# Fitting a helical minibinder to a Copia-like N-terminal domain

A protein surface that mixes hydrophobic, polar and charged groups poses a chemical problem: a binder must cover the nonpolar side chains without leaving polar groups stranded from both water and bonding partners. The site considered here, on a Retrotransposon Copia-like N-terminal domain-containing protein from Rosaceae, spreads such a mixture across helices and loops.

Target sequence: MGEPKSTDATPNLSDPLTLHHSDTSGLTLVNEQLKGHNYGQWSRFIRLSLSAKNKLGLIDGSIKAPSSTDTKFPTWQRCNDMVLSWILHSIHLDIARSVLFYDTAAGVWSDLKDRFSQGNDSRIYQI

Starting binder sequence: SPEELRRGIERALSLQENLRELVEEDYGEAGEDPGPELASIDEFMRQLRAARDEVIRAIRAAQ

Structure prediction before any mutation:
């Protein structure tokens, strides 16, 4: 008889800070790293992937870092670090160097959005 | 600054090591081969280490 008897490990699947065992699967195999000109394609891929894992709030600011003394902080930090690791892995190293001092995935995301989404790159509007 | 960049790279390496462990655990529980994901993580870690070495050389040259 190997069935668990406790329900305290039952995840609240609507809670964005719940980590599932499959949350790390496939994140590191991004099709094309962010190089600048491909921000639209790159950002759509990242958003869809995080939305599917219920982690989009870690980059759009809706899930804020709790106080370091809050009982939720270790859980939040684990989720933040996973998303941050994946974003850093998915961008070209030259770009990654410029955002390594951010402690939060939301900070990195905001910086990249500010720099690449509507900046001075008129090629985004070509057709 | 070079010192901030070095610390950022070292933090990024620590984050990648943690991600690597999670990938191994997830794939092990599923009975799946983590090889391609681990190879991708390991390649990024190699790039980060090379960048760290470059920054260390720049710091020493400025001393």
């Amino acid at each position: 008889m190997g069935e668990p008897k406790s329900t305290d490990a039952t995840p609240n699947l609507s809670d964005p800070l719940t980590l599932h065992h499959s949350d790390t699967s496939g994140l590191t195999l991004v099709n094309e790293q962010l190089k600048g000109h491909n921000y639209g394609q790159w950002s759509r891929f990242i958003r869809l992937s995080l939305s599917a894992k219920n982690k989009l709030g870690l980059i759009d600011g809706s899930i804020k870092a709790p106080s370091s003394t809050d009982t939720k902080f270790p859980t939040w930090q684990r989720c933040n670090d996973m998303v941050l690791s994946w974003i850093l892995h998915s961008i070209h190293l030259d770009i990654a160097r410029s955002v390594l001092f951010y402690d939060t995935a939301a900070g990195v995301w905001s910086d990249l959005k500010d720099r690449f989404s509507q900046g001075n790159d008129s090629r985004i509007y070509q057709i | 600054s070079p010192e901030e960049l070095r610390r950022g790279i070292e933090r990024a390496l620590s984050l990648q090591e943690n991600l690597r462990e999670l990938v191994e655990e997830d794939y092990g529980e599923a009975g799946e081969d983590p090889g391609p994901e681990l190879a991708s993580i390991d390649e990024f870690m190699r790039q980060l280490r090379a960048a760290r070495d470059e920054v260390i050389r720049a710091i020493r040259a400025a001393q």

The 63-residue binder meets the target with two helices joined by a loop. Each trial alters the parent sequence, meaning the best design so far, and is judged against it. All structures and binding outcomes here are computed, not measured.

## Trial 1: L15H and Q47V

Binder Leu15, in the first helix, rests against target Asp81 and Leu84 and forms a backbone hydrogen bond to Ser85. Binder Gln47, in the second, grazes target Leu93. With histidine and valine in their places, predicted binding is weaker, and the parent stays. The variant has no reliable docking position. Losing the leucine's packing may be responsible, but the substitutions cannot be separated.

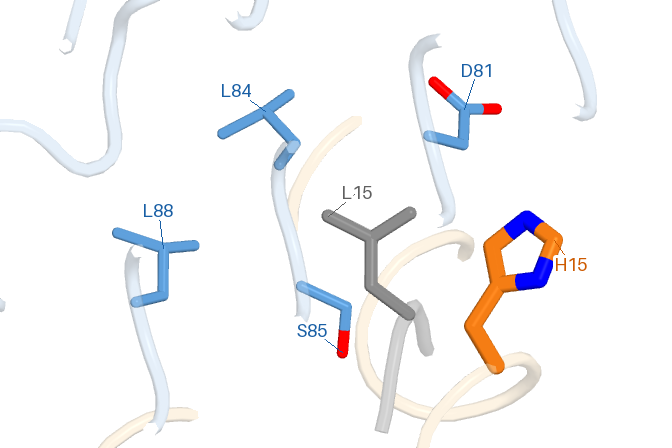
L15H beside target Asp81, Leu84, Ser85 and Leu88, with the old side chain gray, the new one orange and target residues blue. Only one of the repeated predictions is pictured each time, with dashes for its possible hydrogen bonds; the text follows the consensus of the predictions, so the two can differ.

## Trial 2: L5N

Asparagine replaces binder Leu5, which lies against target Arg97. Predicted binding is essentially unchanged, so leucine is retained. Asn5 only brushes Arg97, suggesting that the original contact contributes little.

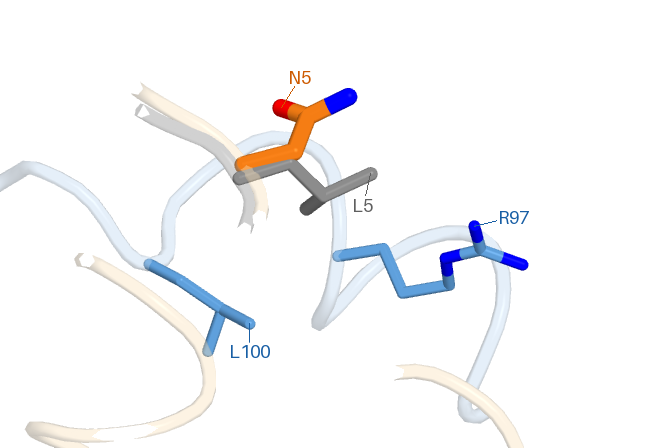
L5N near target Arg97 and Leu100.

## Trial 3: E32R and E37P

Binder Glu32, a loop residue with no steady partner, becomes arginine. Binder Glu37, which touches target Ser25 and Leu29 and hydrogen-bonds to the Gly26 backbone, becomes proline. The pair is predicted to stabilize the complex and is carried forward. Arg32 finds no consistent contact and Pro37 merely skims Leu29, so contacts do not explain the gain. Proline may help by stiffening the start of the second helix.

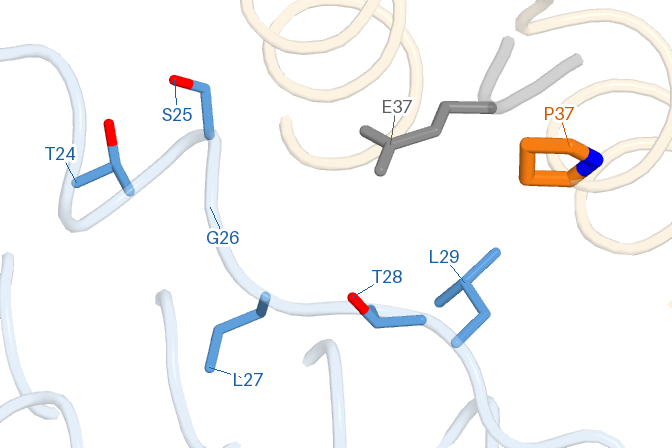
E37P beside the target segment from Thr24 to Leu29.

## Trial 4: G8F and R32E

Binder Gly8, lightly touching target Leu100, becomes phenylalanine, while binder Arg32, without a steady contact, reverts to glutamate. The result is a large predicted loss, and neither substitution is kept. No dependable binding arrangement emerges. The ring may be too bulky for the space, although the charge reversal could also contribute.

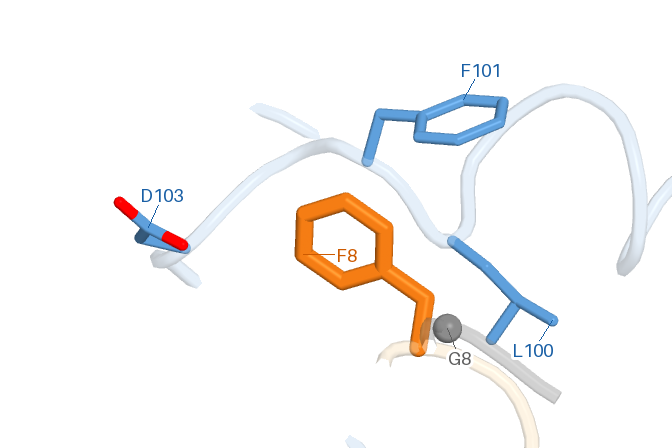
G8F near target Leu100, Phe101 and Asp103.

## Trial 5: L15Q and Q16E

Glutamine replaces binder Leu15, which covers target Asp81, Leu84 and Ser85, and glutamate replaces binder Gln16, which hydrogen-bonds to the Ser85 backbone. The modelled interaction gets much weaker, and the parent stands. The variant cannot be placed with confidence. Either change could be costly: one makes a hydrophobic contact polar, and the other removes a side-chain hydrogen-bond donor.

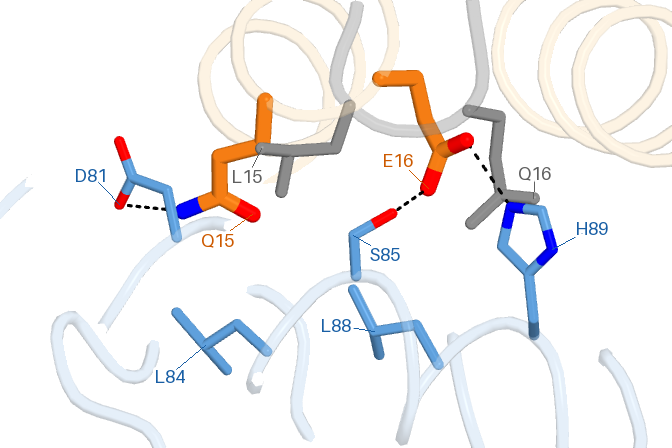
L15Q and Q16E with target Asp81, Leu84, Ser85, Leu88 and His89.

## Trial 6: L5Y and A51E

Binder Leu5, now lying against target Phe101, becomes tyrosine, and binder Ala51, just reaching target Arg97, becomes glutamate. The combination is computed to be favorable and enters the parent sequence. Tyr5 contacts target Arg97 and Leu100, while Glu51 lies along Arg97 and forms a salt bridge with it. Both longer side chains plausibly help, though their shares are unknown.

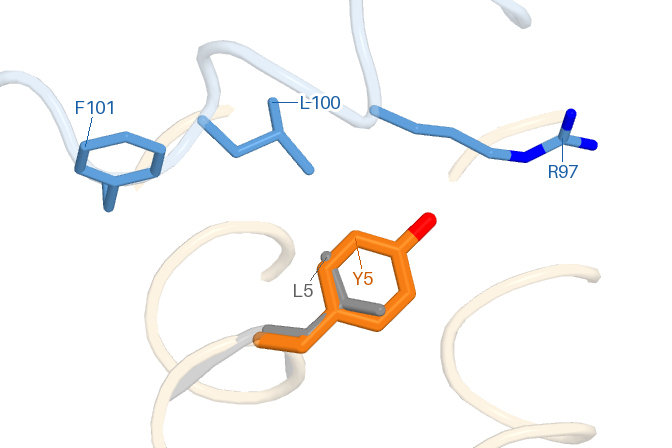
L5Y among target Arg97, Leu100 and Phe101.

## Trial 7: L15H and D26H

Histidines replace binder Leu15, seated on target Asp81, Leu84 and Ser85, and binder Asp26, which meets target His21. Predicted binding is far weaker, and the variant is dropped. Its placement is uncertain, as in both earlier trials that put a polar residue at position 15. The pattern suggests a need for hydrophobic packing there, although Leu15 has not been changed alone.

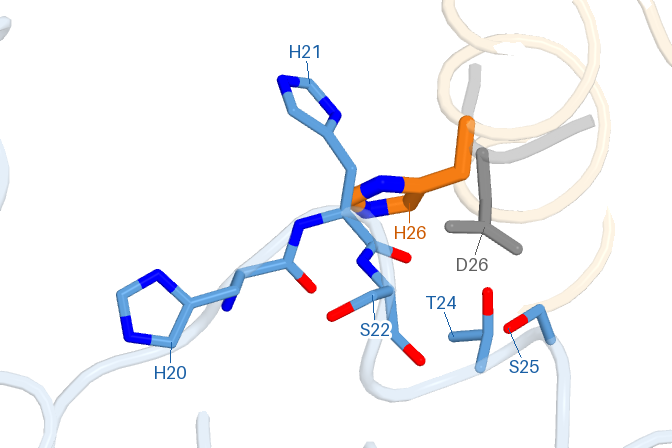
D26H, with the variant superimposed on the earlier design's pose, near target His20, His21, Ser22, Thr24 and Ser25.

## Trial 8: I9V

Binder Ile9, in marginal contact with target Leu100, is shortened to valine. The modelled interaction gets stronger, and Val9 is adopted. Despite being smaller, valine sits more fully against Leu100, perhaps because trimming a carbon lets the surfaces settle together.

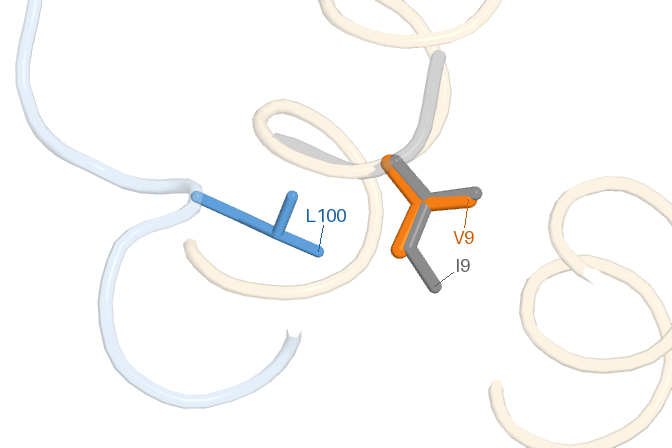
I9V beside target Leu100.

## Trial 9: Q47E

Glutamate replaces binder Gln47, at the edge of target Leu93. This is predicted to destabilize the complex, so glutamine stays. Glu47 makes fuller contact with Leu93, but holding a charge against a hydrocarbon side chain probably costs hydration without supplying a polar partner.

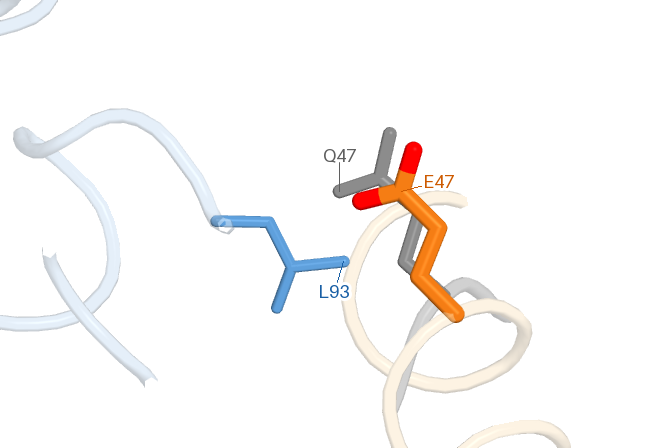
Q47E beside target Leu93.

## Trial 10: V55T

Binder Val55, which has no persistent target contact, becomes the similarly shaped threonine. The modelled interaction holds about level, and the parent is unchanged. Thr55 also stays clear of the target, which likely explains the indifference.

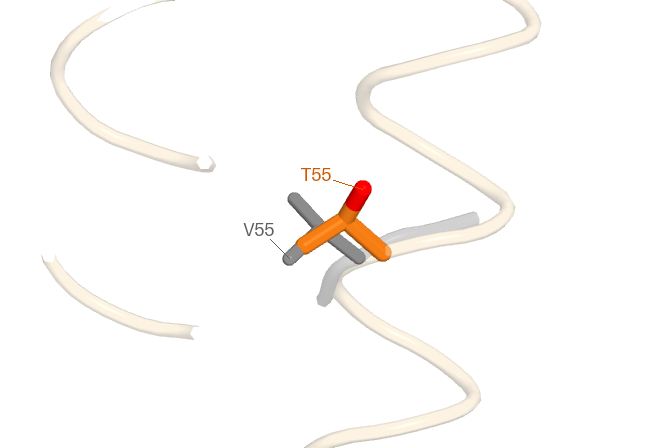
V55T, with no target residue close enough to show.

## Trial 11: E51D

Binder Glu51, which both lies along target Arg97 and pairs with its charge, is shortened to aspartate. The substitution is computed to be unfavorable and is discarded. Asp51 keeps the salt bridge but loses the packing. New contacts from binder Asp26 to target Thr24 and from binder Ile41 to target His89 do not compensate, so reach appears to matter at position 51.

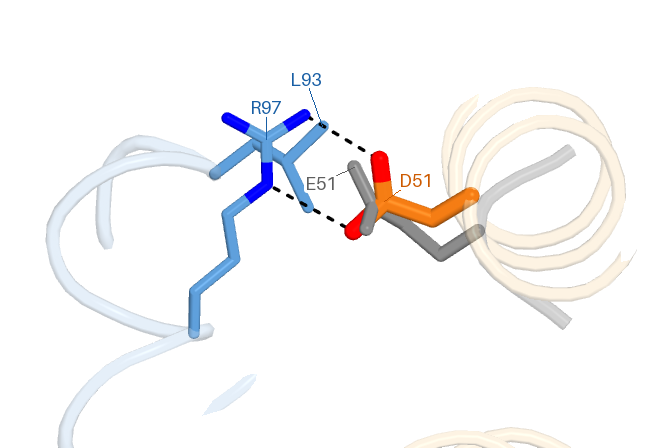
E51D near target Leu93 and Arg97.

## Trial 12: V23S and I41L

Binder Val23, grazing target Thr24 and Thr28, becomes serine, and binder Ile41, grazing target His89, becomes leucine. A large predicted loss follows, leaving the parent in place. No reliable complex emerges, which such light contacts hardly explain. One or both original residues may support the binder's own helical packing.

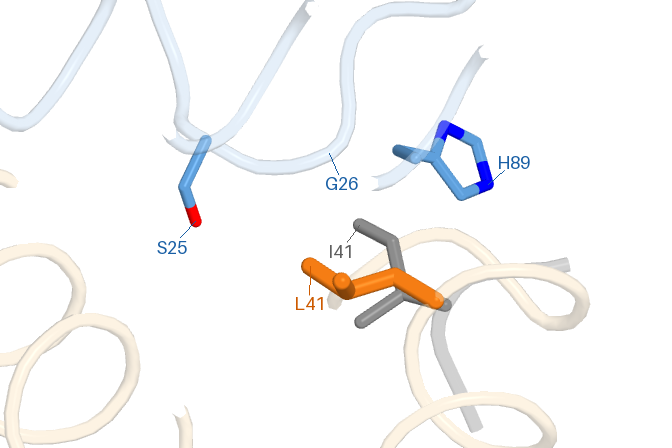
I41L near target Ser25, Gly26 and His89.

## Trial 13: G8A

Alanine adds a methyl group at binder Gly8, which scarcely meets target Leu100. Predicted binding is stronger, and Ala8 joins the parent sequence. It nestles against target Leu100 and Phe101, and binder Tyr5 now reaches Phe101 too. A methyl group probably steadies the helix and fills a gap that may be too small for the phenylalanine of trial 4.

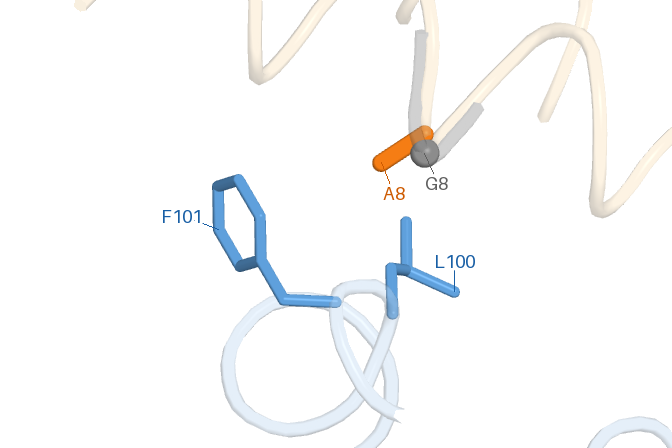
G8A beside target Leu100 and Phe101.

## Trial 14: E24R and V55T

Binder Glu24 becomes arginine and binder Val55 becomes threonine; neither original residue consistently touches the target. Together they give a predicted gain, and both are kept. The new residues also lack steady contacts, leaving no direct explanation. Because V55T alone is neutral in an earlier parent, E24R is the likelier contributor, perhaps by reducing the binder's negative charge.

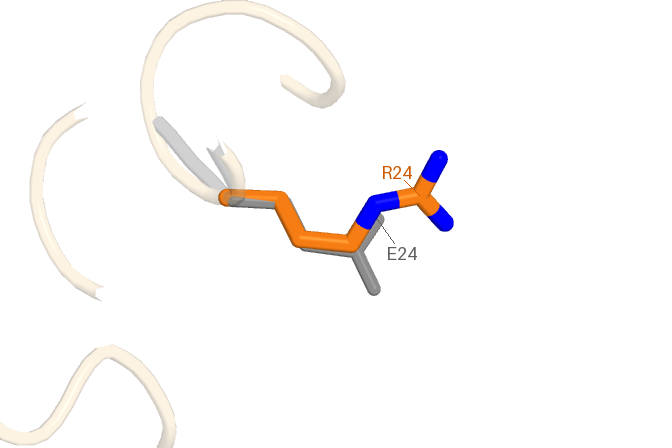
E24R, with no target residue near enough to draw.

## Trial 15: S40I

Isoleucine replaces binder Ser40, which hydrogen-bonds to target His89. The change is computed to be strongly unfavorable, and serine remains. Ile40 presses against target Leu29 and His89, but the hydrogen bond disappears, as does binder Ile41's contact with His89. Binder Leu15 also trades packing against target Ser85 for a backbone hydrogen bond. Added bulk apparently cannot replace a small, well-placed hydroxyl.

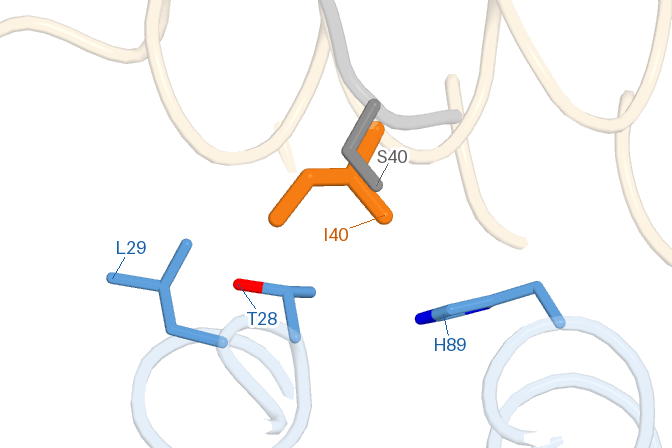
S40I near target Thr28, Leu29 and His89.

## Trial 16: L19Y and E51F

Binder Leu19, resting on target Ser85, becomes tyrosine, and binder Glu51, paired with target Arg97, becomes phenylalanine. The modelled interaction gets far weaker, so neither is retained. Tyr19 touches target Ser85 and Trp86 and hydrogen-bonds to the Leu27 backbone, while Phe51 meets Arg97 without a salt bridge. Binder Leu15 changes its Ser85 contact as in trial 15. Crowding, the lost charge pair, or both could be responsible.

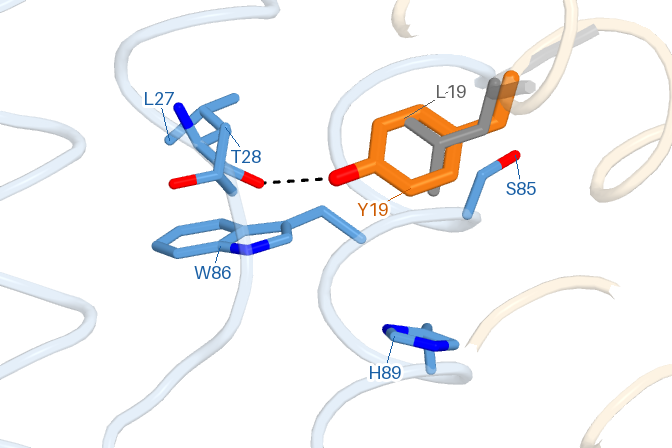
L19Y among target Leu27, Thr28, Ser85, Trp86 and His89.

## Trial 17: M45I

Binder Met45, with no regular target partner, becomes isoleucine. Predicted binding is about the same, and methionine stays. Ile45 likewise remains out of contact, and a new contact between binder Asp26 and target Thr24 seems to add little.

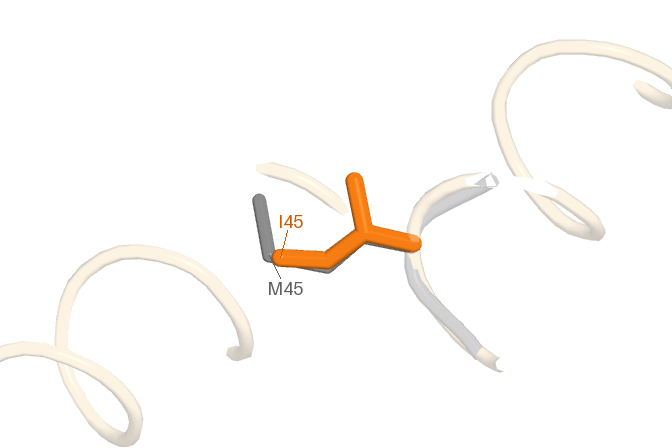
M45I, with no target residue within drawing range.

## Trial 18: E51L

Leucine replaces binder Glu51, the packing and salt-bridge partner of target Arg97. There is no clear predicted gain or loss, so the parent keeps glutamate. Leu51 still lies against Arg97, binder Glu54 takes over the salt bridge, and binder Tyr5 hydrogen-bonds to the Arg97 backbone. Elsewhere, binder Asp26 gains contact with target Thr24 while binder Tyr27 leaves target Ser25. The charge at position 51 appears dispensable when packing persists and neighbors compensate.

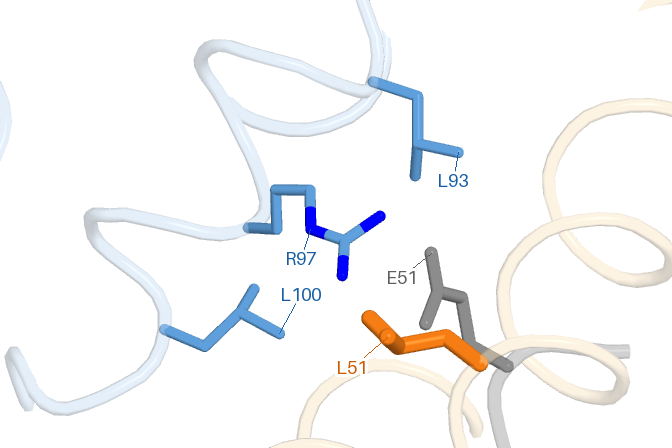
E51L near target Leu93, Arg97 and Leu100.

## Trial 19: P37E

Binder Pro37, now without a steady target contact, reverts to glutamate. The reversion is predicted to destabilize the complex, and proline is retained. Glu37 touches target Leu29 and hydrogen-bonds to its backbone, while binder Tyr27 loses target Ser25. This single substitution supports a contribution from proline in trial 3, probably through backbone shape.

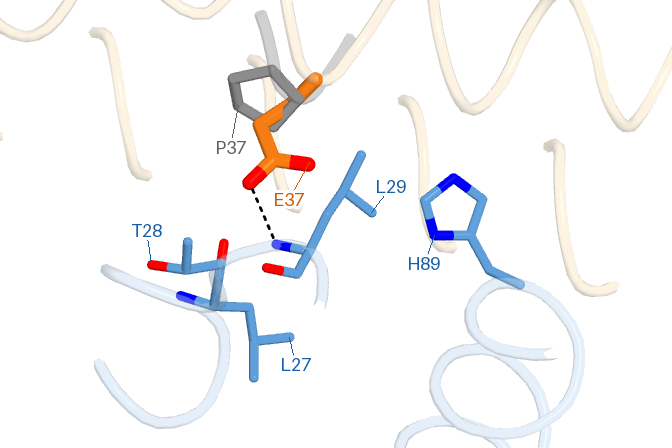
P37E near target Leu27, Thr28, Leu29 and His89.

## The resulting design

The best design carries L5Y, G8A, I9V, E24R, E32R, E37P, A51E and V55T. Its interface is modelled with confidence, and its predicted binding is far stronger than that of the starting design.

Final sequence: SPEEYRRAVERALSLQENLRELVREDYGEAGRDPGPPLASIDEFMRQLRAERDETIRAIRAAQ

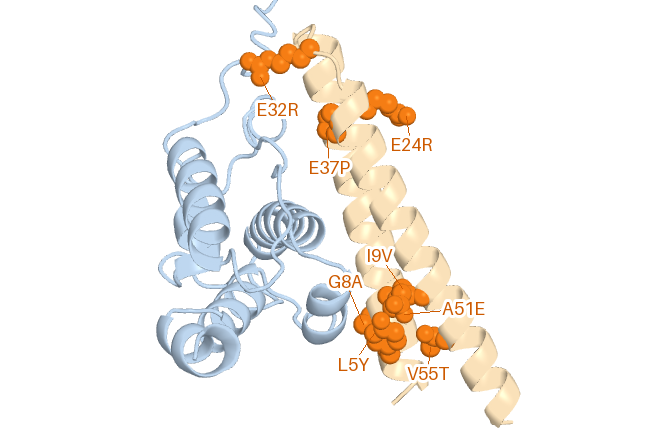
The final complex, with the target pale blue, the binder pale orange and side chains that differ from the start as orange spheres.

## What this target wants from a binder

On the first helix, the predictions favor covering target Leu100 and Phe101 with an aromatic Tyr5 and a small Ala8, supported by a compact Val9. Binder Arg11 pairs with target Asp103. Hydrophobic Leu15 and Leu19 and hydrogen-bonding Gln16 surround target Ser85. Binder Leu22, Asp26 and Tyr27, with Arg32 from the connecting loop, engage the target loop containing His21, Thr24 and Ser25.

On the second helix, they favor proline at position 37 and a small hydrogen-bonding Ser40 facing target His89. Binder Ile41 also meets His89, and Phe44, never varied, covers target Leu88, His89 and Ala96. Neutral Gln47 suits target Leu93, while position 51 does best with glutamate or leucine lying along target Arg97, with an acidic partner available for that arginine.

The predictions disfavor isoleucine at binder position 40, negative charge at 47 and a short aspartate at 51. Paired substitutions also caution, less conclusively, against polar residues at 15, aromatic rings at 8 or 19, and disturbing Val23 and Ile41 together. Overall, they favor matching size and polarity to each patch over simply adding contacts.